Side-chain changes in a minibinder against a response regulator receiver domain

Target, a response regulator receiver domain-containing protein from Sphingomonadales: MTARILIIDDDVILAGLLQLTLELEGFEVDTAADGDEGLALVRQKPFDLILLDLVMPRMDGIKFLRLLNEGDAKRPPVMIVSSATGTELTEQHRAMGVVDIARKPVEPAMLVERARAALATGAAV

Starting binder, a helical design of 81 residues: MSHHEERSREERKEIRRFTLEILRKVRDGEIRAIIREIAEIAEPIDDDDDEEAFEIFVEKFMKFRKKIRRMRRRKRKKKKQ

In silico complex, binder last:
């Protein structure tokens, strides 16, 4: 069974690098350039993990998380990829399905390890 | 507004480093050759703050990414048989 990951990030270069990294490890990966595109994909097919960049327009990232929690009976775990330092998972993040916050710059090995850990969290449910 | 249009010199260096690290981890000969081509385009983007060279790298990387994904999809389908 191949896990499917969605990357939501308006940085086309970073999204492409993340996508290639994960695809080389055997994952199926889709990308979305904003929250609206991301929601359309989530409604179209199931995903096992979402990588969400909060550096996009702030309303889109937060709006995406809220809309994901409002309408979808099944929601995948979310890993936030952020350039902000010192930010820890809060109860508000966990309530919205966020299981990890990865700091930029992202290293390929770290990305793969964290994605696998996040996927394992979803599988235990 | 997106942050991608205001990339710092440090962000450009990290993208280049990320690309080179992908190359080092690939063992598949055909895919590795394509990733090496991407890395060779990235090498002119060294410590200099040359935004024009970085934009050329971006354009070529996006084209090569499509090619790599298509080659990889074909290999995976043939192996499943």
């Amino acid at each position: 069974m191949t896990a499917r990951i969605l990357i939501i990030d308006d940085d086309v270069i970073l999204a492409g690098l993340l996508q290639l990294t994960l695809e080389l490890e055997g994952f199926e990966v889709d990308t979305a350039a904003d929250g609206d595109e991301g929601l359309a994909l989530v409604r179209q097919k199931p995903f096992d993990l979402i990588l969400l960049d909060l550096v996009m327009p702030r309303m889109d990232g937060i709006k995406f998380l809220r809309l994901l929690n409002e309408g979808d009976a099944k929601r995948p775990p979310v890993m936030i990829v952020s350039s902000a330092t010192g930010t820890e998972l809060t109860e508000q993040h966990r309530a919205m399905g966020v299981v990890d916050i990865a700091r930029k710059p992202v290293e390929p090995a770290m990305l793969v390890e964290r994605a696998r850990a996040a996927l394992a969290t979803g599988a235990a449910v | 507004m997106s942050h991608h249009e205001e990339r710092s010199r440090e962000e450009r260096k990290e993208i280049r480093r990320f690309t080179l690290e992908i190359l080092r981890k690939v063992r598949d000969g055909e895919i590795r050759a394509i990733i090496r081509e991407i890395a060779e385009i990235a090498e002119p983007i060294d410590d200099d703050d040359d935004e024009e060279a970085f934009e050329i790298f971006v354009e070529k990387f996006m084209k090569f990414r499509k090619k790599i994904r298509r080659m990889r999809r074909r290999k995976r389908k043939k192996k499943k048989q």

The site centers on the target helix from V12 to L24, with D11 just before it and G26 to V29 just after, and includes the neighboring segment from P105 to A109. All structures and effects on binding described here are computed predictions, not laboratory measurements. Each step changes the best design so far, called the reference, and is compared with it.

Step 1 makes I22->Q in the binder's first helix. The starting design has no reliable placement on the target, so I22 has no assignable contacts. Predicted binding is reduced. The variant is no easier to place, leaving the cause open.

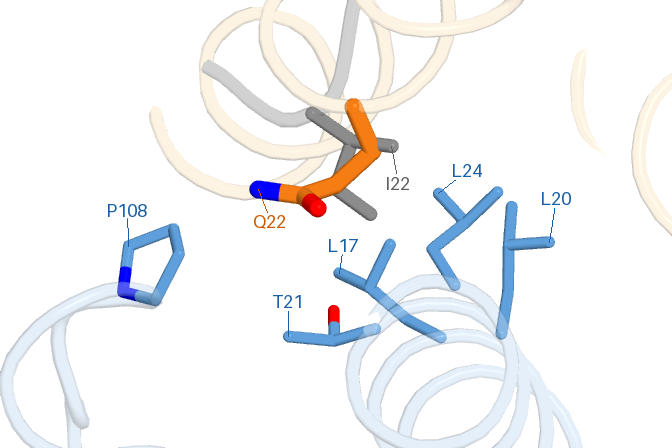
I22->Q near target L17, L20, T21, L24 and P108, with the old side chain gray, the new one orange and target residues blue. In every panel, a dashed line is a polar contact in that particular model; the text goes by what most predictions agree on, which may be fewer bonds.

Step 2 combines H3->Y/I15->F/R76->Q, two changes in the first helix and one in the third, all at residues with unknown contacts. The combination is predicted to impair binding. The complex remains uncertain, and no single change can be blamed.

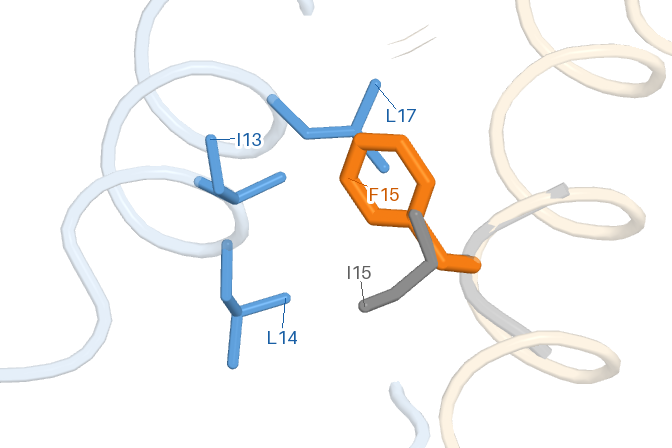
I15->F beside target I13, L14 and L17.

Step 3 tests I22->E, again on the starting design. This variant is predicted to bind worse and also lacks a dependable pose. With step 1, it suggests that a polar side chain is a poor substitute for isoleucine here.

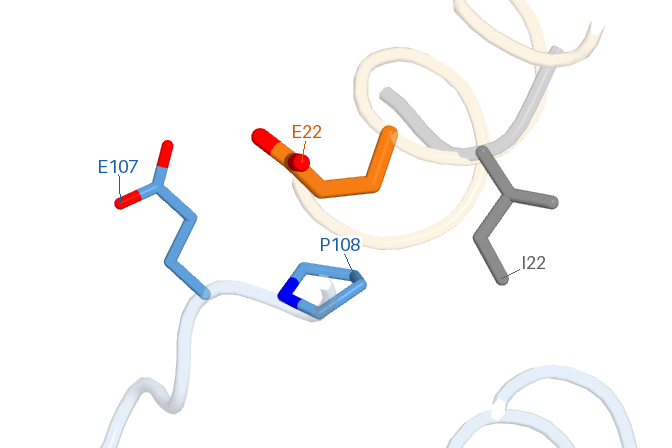
I22->E near target E107 and P108, with the old binder laid onto the new pose.

Step 4 makes S2->Q/E5->R/E14->S in the first helix, where the original contacts are likewise undefined. Predicted binding is improved, and this design becomes the reference. A credible pose emerges, with binder S14 hydrogen-bonded to the backbone of target V106, while Q2 and R5 make no lasting contact. Removing two glutamates may ease the approach to an acidic target, although the changes are not tested separately.

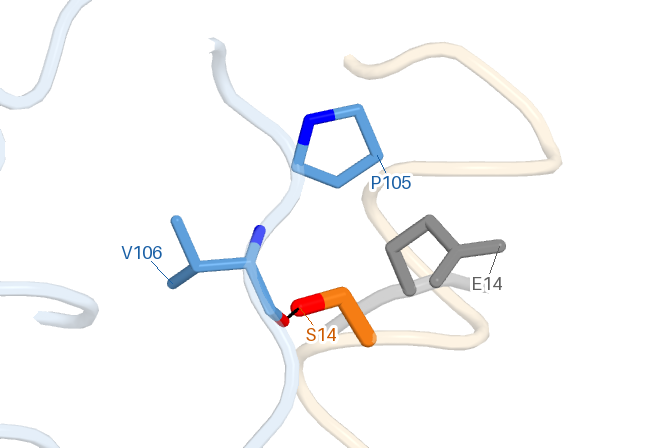
E14->S beside target P105 and V106.

Step 5 introduces E6->M/R72->I. Binder E6 has no stable partner, while R72, in the third helix, rests on target L24 and hydrogen-bonds to the backbone of E23. The pair is computed to be favorable and is carried forward. Binder I72 packs against target E23 and L24, plausibly a better match for the leucine, and M6 stays free. Binder F57 reaches target I13, R69 bonds to the V29 backbone and R76 meets G26, while binder S14 and R17 release target V106 and E107.

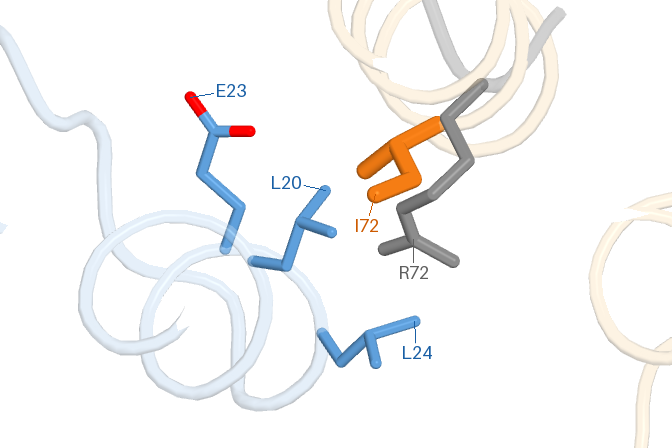
R72->I beside target L20, E23 and L24.

Step 6 makes F18->S/T19->L/I72->L. In the first helix, binder F18 covers target L17, L18, T21 and V106 to P108, and T19 grazes L17; I72 lies on E23 and L24. Predicted binding is essentially unchanged, so the reference stays. Binder S18 retains only target L17, L19 now packs there too, and L72 keeps the isoleucine's partners. The added leucine at 19 may offset the missing ring.

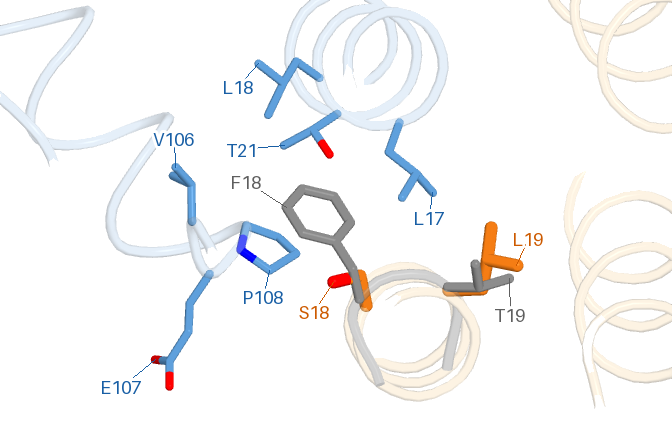
F18->S/T19->L near target L17, L18, T21 and V106 to P108.

Step 7 pairs V58->I/I72->V in the third helix, where V58 touches target I13 and I72 touches E23 and L24. The variant is predicted to bind about equally well and is not adopted. Both new residues keep those partners, and a few contacts appear elsewhere, including binder I22 with target L20. Both positions seem to tolerate small differences in aliphatic size.

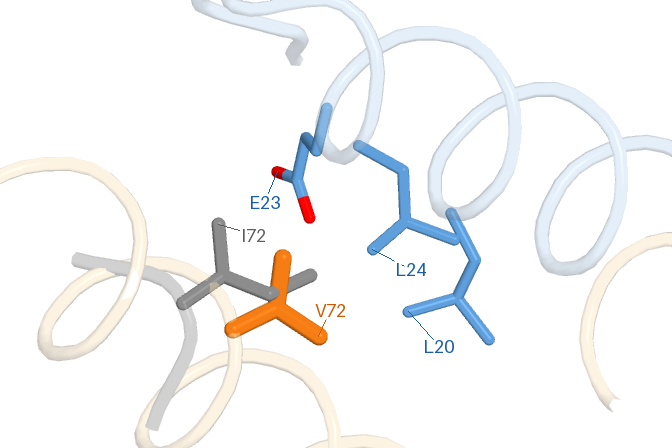
I72->V beside target L20, E23 and L24.

Step 8 makes F18->H/V58->I/I72->G, altering the ring over target L17 and P108 and the residues against I13 and L24. The result is expected to be a weaker binder. Binder H18 hydrogen-bonds to target T21 but packs only against P108, and G72 loses contact. Although I58 still meets target I13, binder I15, F57 and F61 leave it. Lost nonpolar packing is a likely cause, and glycine may also loosen the helix.

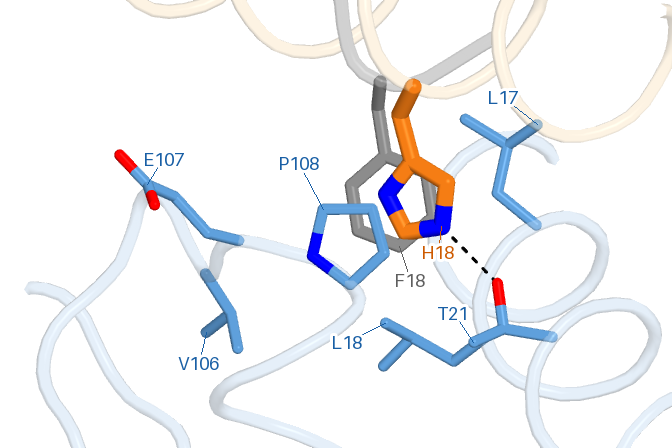
F18->H near target L17, L18, T21 and V106 to P108.

Step 9 introduces I22->Y/F61->L. Binder I22 contacts target L17, and F61, in the third helix, spans I13, G16, L17 and L20. Predicted binding is reduced. Binder Y22 reaches target L20, T21, L24 and P108 and adds backbone hydrogen bonds, but L61 touches only L17. The tyrosine's gains may not repay the loss of the broad phenyl ring, or its bulk may itself disturb the fit.

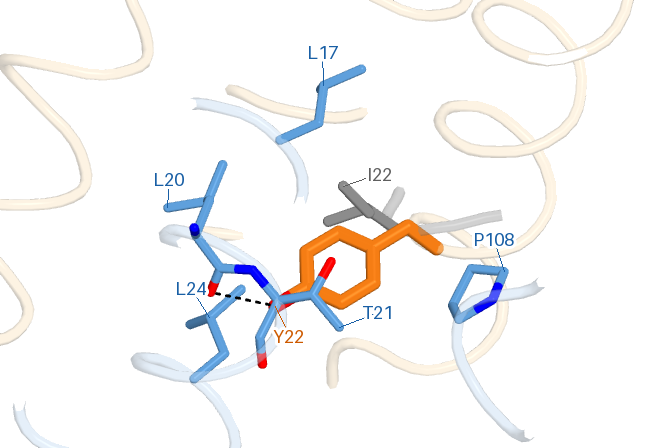
I22->Y near target L17, L20, T21, L24 and P108.

Step 10 combines V26->D/F61->Y/R69->W. Binder V26 sits in a loop against target L24, and F61 lies along the target helix. R69, in the third helix, packs against target Q19 and E23, forms a salt bridge with E23 and bonds to the V29 backbone. The set is computed to be strongly unfavorable, and no trustworthy pose remains. A charge beside a leucine, a hydroxyl in a nonpolar contact and a bulky tryptophan could each contribute.

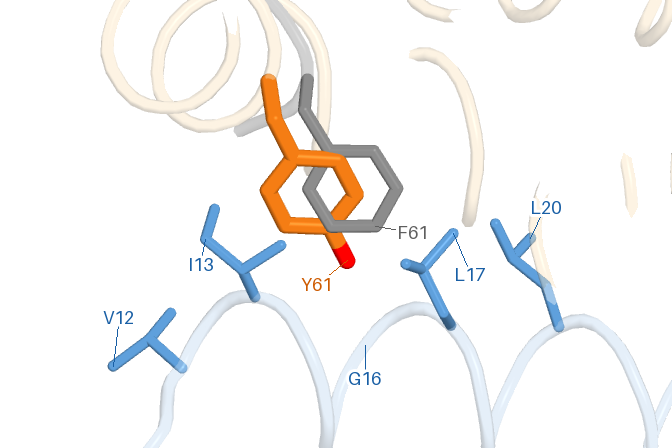
F61->Y near target V12, I13, G16, L17 and L20.

Step 11 makes F18->V/I68->Q, replacing the ring between target L17 and P108 and a third-helix residue that rests on L20. This is predicted to impair binding. The binder can no longer be placed with confidence, perhaps because both changes withdraw hydrophobic surface from the target's leucines.

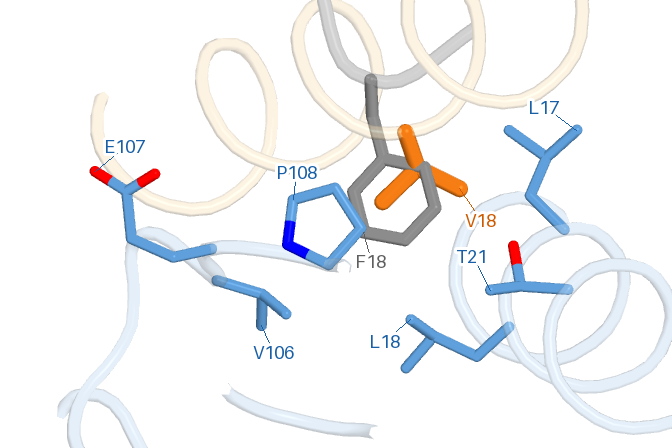
F18->V near target L17, L18, T21 and V106 to P108.

Step 12 tests R7->E/R69->Q/I72->M. Binder R7, in the first helix, forms a salt bridge with target D11, R69 forms one with E23, and I72 covers E23 and L24. The variant is predicted to bind worse, and its pose is uncertain. It removes positive partners for both acidic residues and may put a repelling charge near D11, but the methionine's role is unresolved.

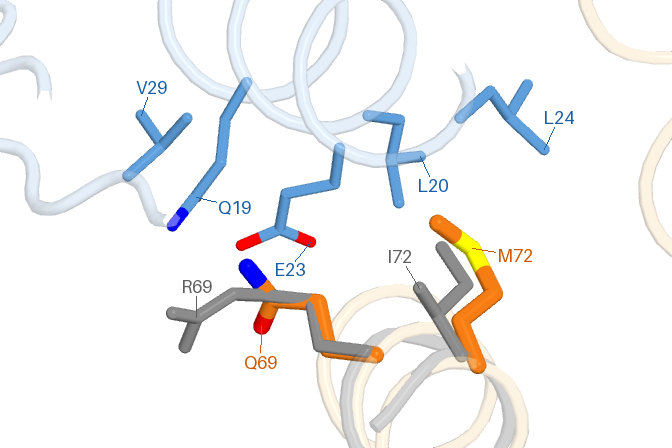
R69->Q/I72->M near target Q19, L20, E23, L24 and V29.

Step 13 makes F18->K alone, at the ring lying across target L17, L18, T21 and V106 to P108. Predicted binding is reduced, and the complex becomes ill-defined. This isolated change suggests that the largely nonpolar patch suits phenylalanine better than a charged chain, even with target E107 nearby.

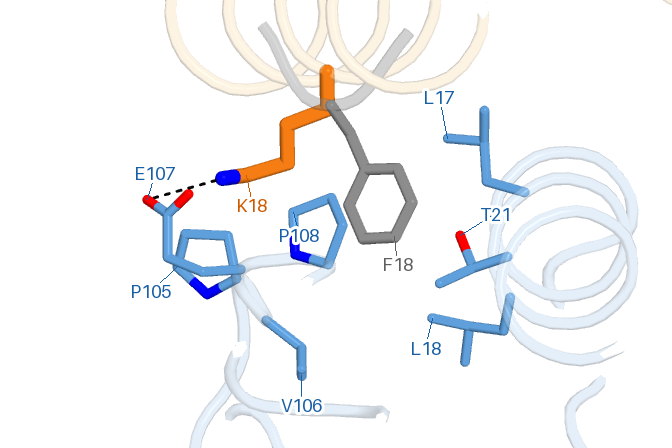
F18->K near target L17, L18, T21 and P105 to P108.

Step 14 makes E21->K at a first-helix residue that leans on target P108. Predicted binding stays about level, and the change is not kept. Binder K21 preserves that contact and adds a salt bridge to target E107. Such a pair may be too exposed to water to add much.

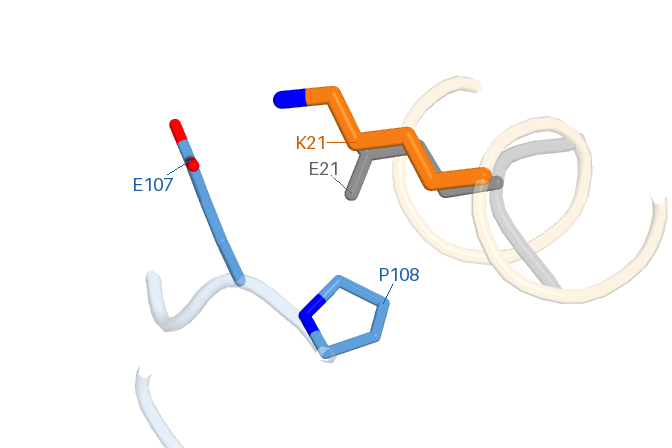
E21->K beside target E107 and P108.

Step 15 introduces R65->Q/R69->L in the third helix. Binder R65 touches target G16 and hydrogen-bonds to Q19, while R69 engages Q19, E23 and the V29 backbone. The design is expected to be a stronger binder and becomes the reference. Binder Q65 keeps the bond to target Q19, and L69 packs against Q19 and E23. Binder R73 takes over the E23 salt bridge and the V29 bond, which may explain why R69 can be spared.

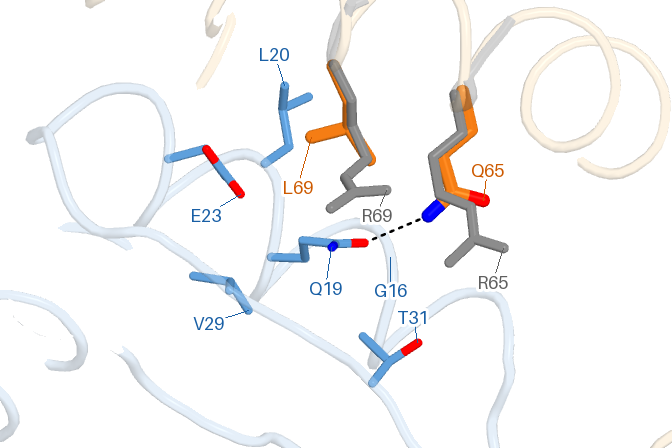
R65->Q/R69->L near target G16, Q19, L20, E23 and V29.

Step 16 makes F61->Y/R76->E. Binder F61 covers target I13, G16 and L17, and R76 forms a salt bridge with E23 and bonds to the backbone of E23, G26 and F27. Predicted binding is sharply reduced. Binder Y61 keeps the packing and adds backbone hydrogen bonds, whereas E76 only brushes the target, and binder R5 ends up near the like charge of target K104. Glutamate cannot donate the arginine's bonds and may repel target E23, but tyrosine, also present in step 10, could share the blame.

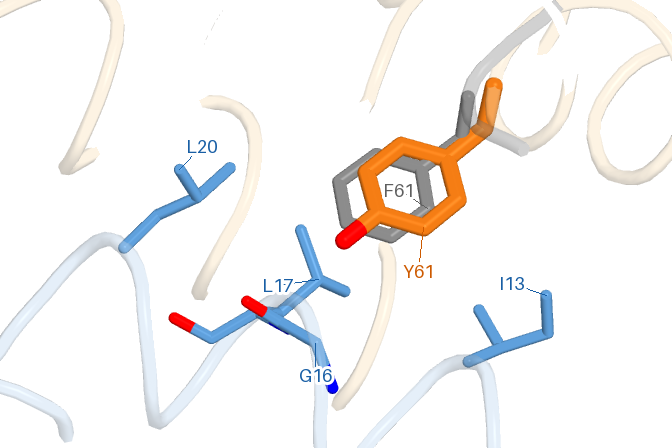
F61->Y beside target I13, G16, L17 and L20.

Step 17 tests E11->K at a first-helix position with no persistent target contact. The change is predicted to improve binding and is carried forward. Binder K11 forms a salt bridge with target D11, displacing R7 from that role, and Q65 settles against target G16 and L20. Exchanging a negative charge for a positive one near the aspartate probably accounts for the gain.

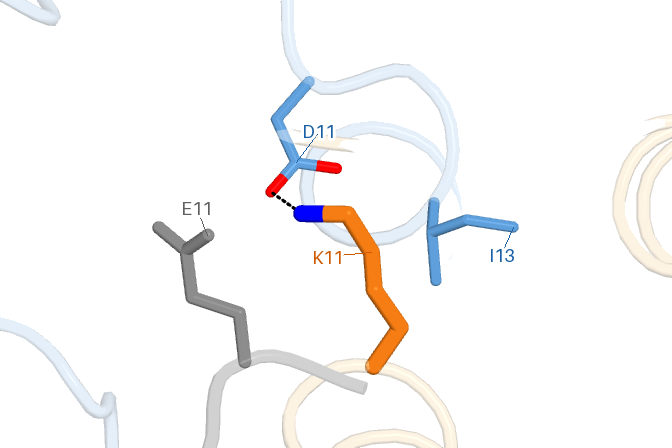
E11->K near target D11 and I13, with the old binder laid onto the new pose.

Step 18 combines H4->E/F18->S/I72->L. Binder H4 has no regular partner, F18 contacts target L17, L18, V106 and P108, and I72 contacts E23 and L24. The variant is predicted to bind much worse and has no reliable pose. The same changes at 18 and 72 are tolerated in step 6, so the absence of leucine at binder position 19 may matter, although the added glutamate and the different reference complicate the comparison.

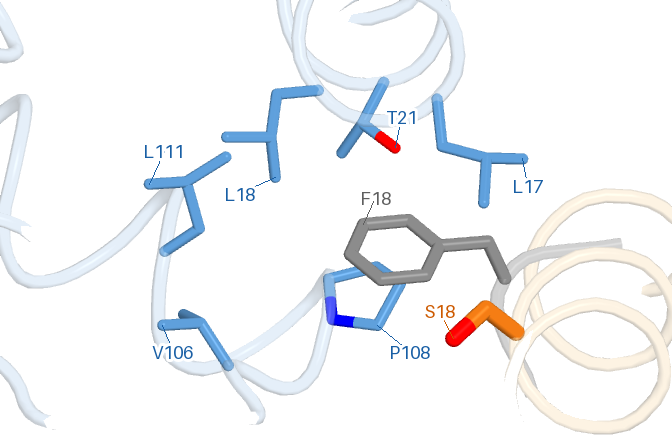
F18->S near target L17, L18, T21, V106, P108 and L111.

Step 19 makes Q65->K/L69->R/K78->R in the third helix. Binder Q65 packs against target G16 and L20 and hydrogen-bonds to Q19 and the G16 backbone, L69 lies on Q19 and E23, and K78 is unengaged. Predicted binding is improved, giving a new reference. Binder K65 keeps the packing and the Q19 bond, R69 reclaims target E23 and V29 from R73, and R78 stays free. Binder I31 gains target L24, while R76 loses its salt bridge. Since steps that remove and restore R69 both score as gains, its value probably depends on its neighbors.

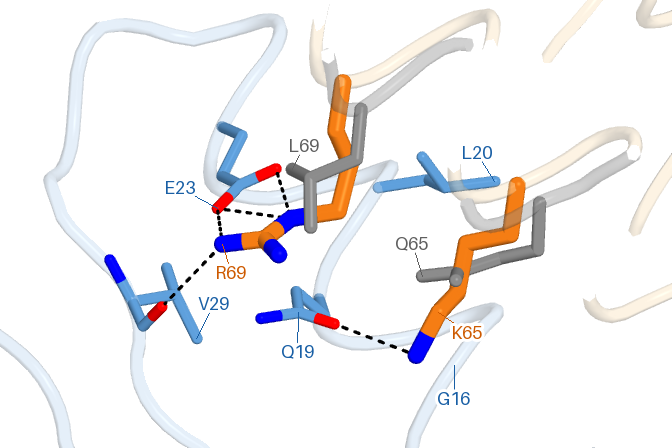
Q65->K/L69->R near target G16, Q19, L20, E23 and V29.

The step 19 design is the best overall. It has a confidently modelled interface and is predicted to bind far better than the start, carrying S2->Q/E5->R/E6->M/E11->K/E14->S/R65->K/R72->I/K78->R.

Final binder: MQHHRMRSREKRKSIRRFTLEILRKVRDGEIRAIIREIAEIAEPIDDDDDEEAFEIFVEKFMKFKKKIRRMIRRKRKRKKQ

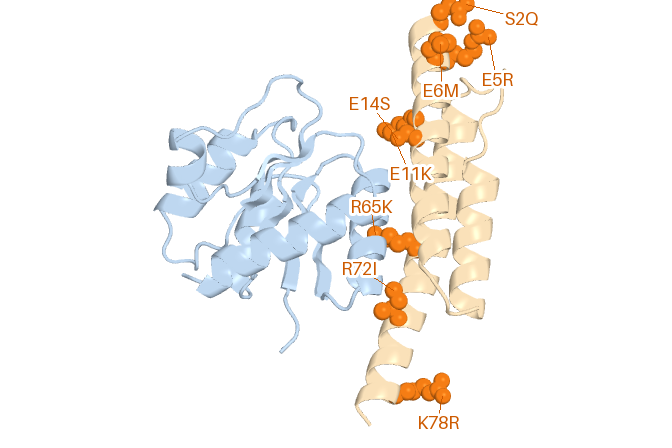
The whole final complex, with the target pale blue, the binder pale orange and side chains that differ from the start as orange spheres.

The predictions favor a continuous hydrophobic face along the target helix. Binder F18 lies between target L17 and P108, F61 covers I13, G16 and L17, and phenylalanine is the best-supported choice at both. Nonpolar binder residues 15, 57, 58 and 62 surround target V12 and I13, I22 meets P108, I68 meets L20, and V26, I31 and I72 enclose L24. Modest aliphatic variation appears acceptable at 58 and 72.

Around that face, the predictions favor lysine at binder position 11 for target D11, a hydrogen-bonding side chain at 65 for Q19, arginine at 69 or 73 for E23 and the V29 backbone, and arginine at 76 for the backbone near F27. They disfavor lysine at 18 and glutamine or glutamate at 22. With less certainty, because these changes come in combinations, they also argue against shrinking F18 without compensation, replacing F61, making 26 or 68 polar, glycine at 72, and acidic residues at 7 or 76.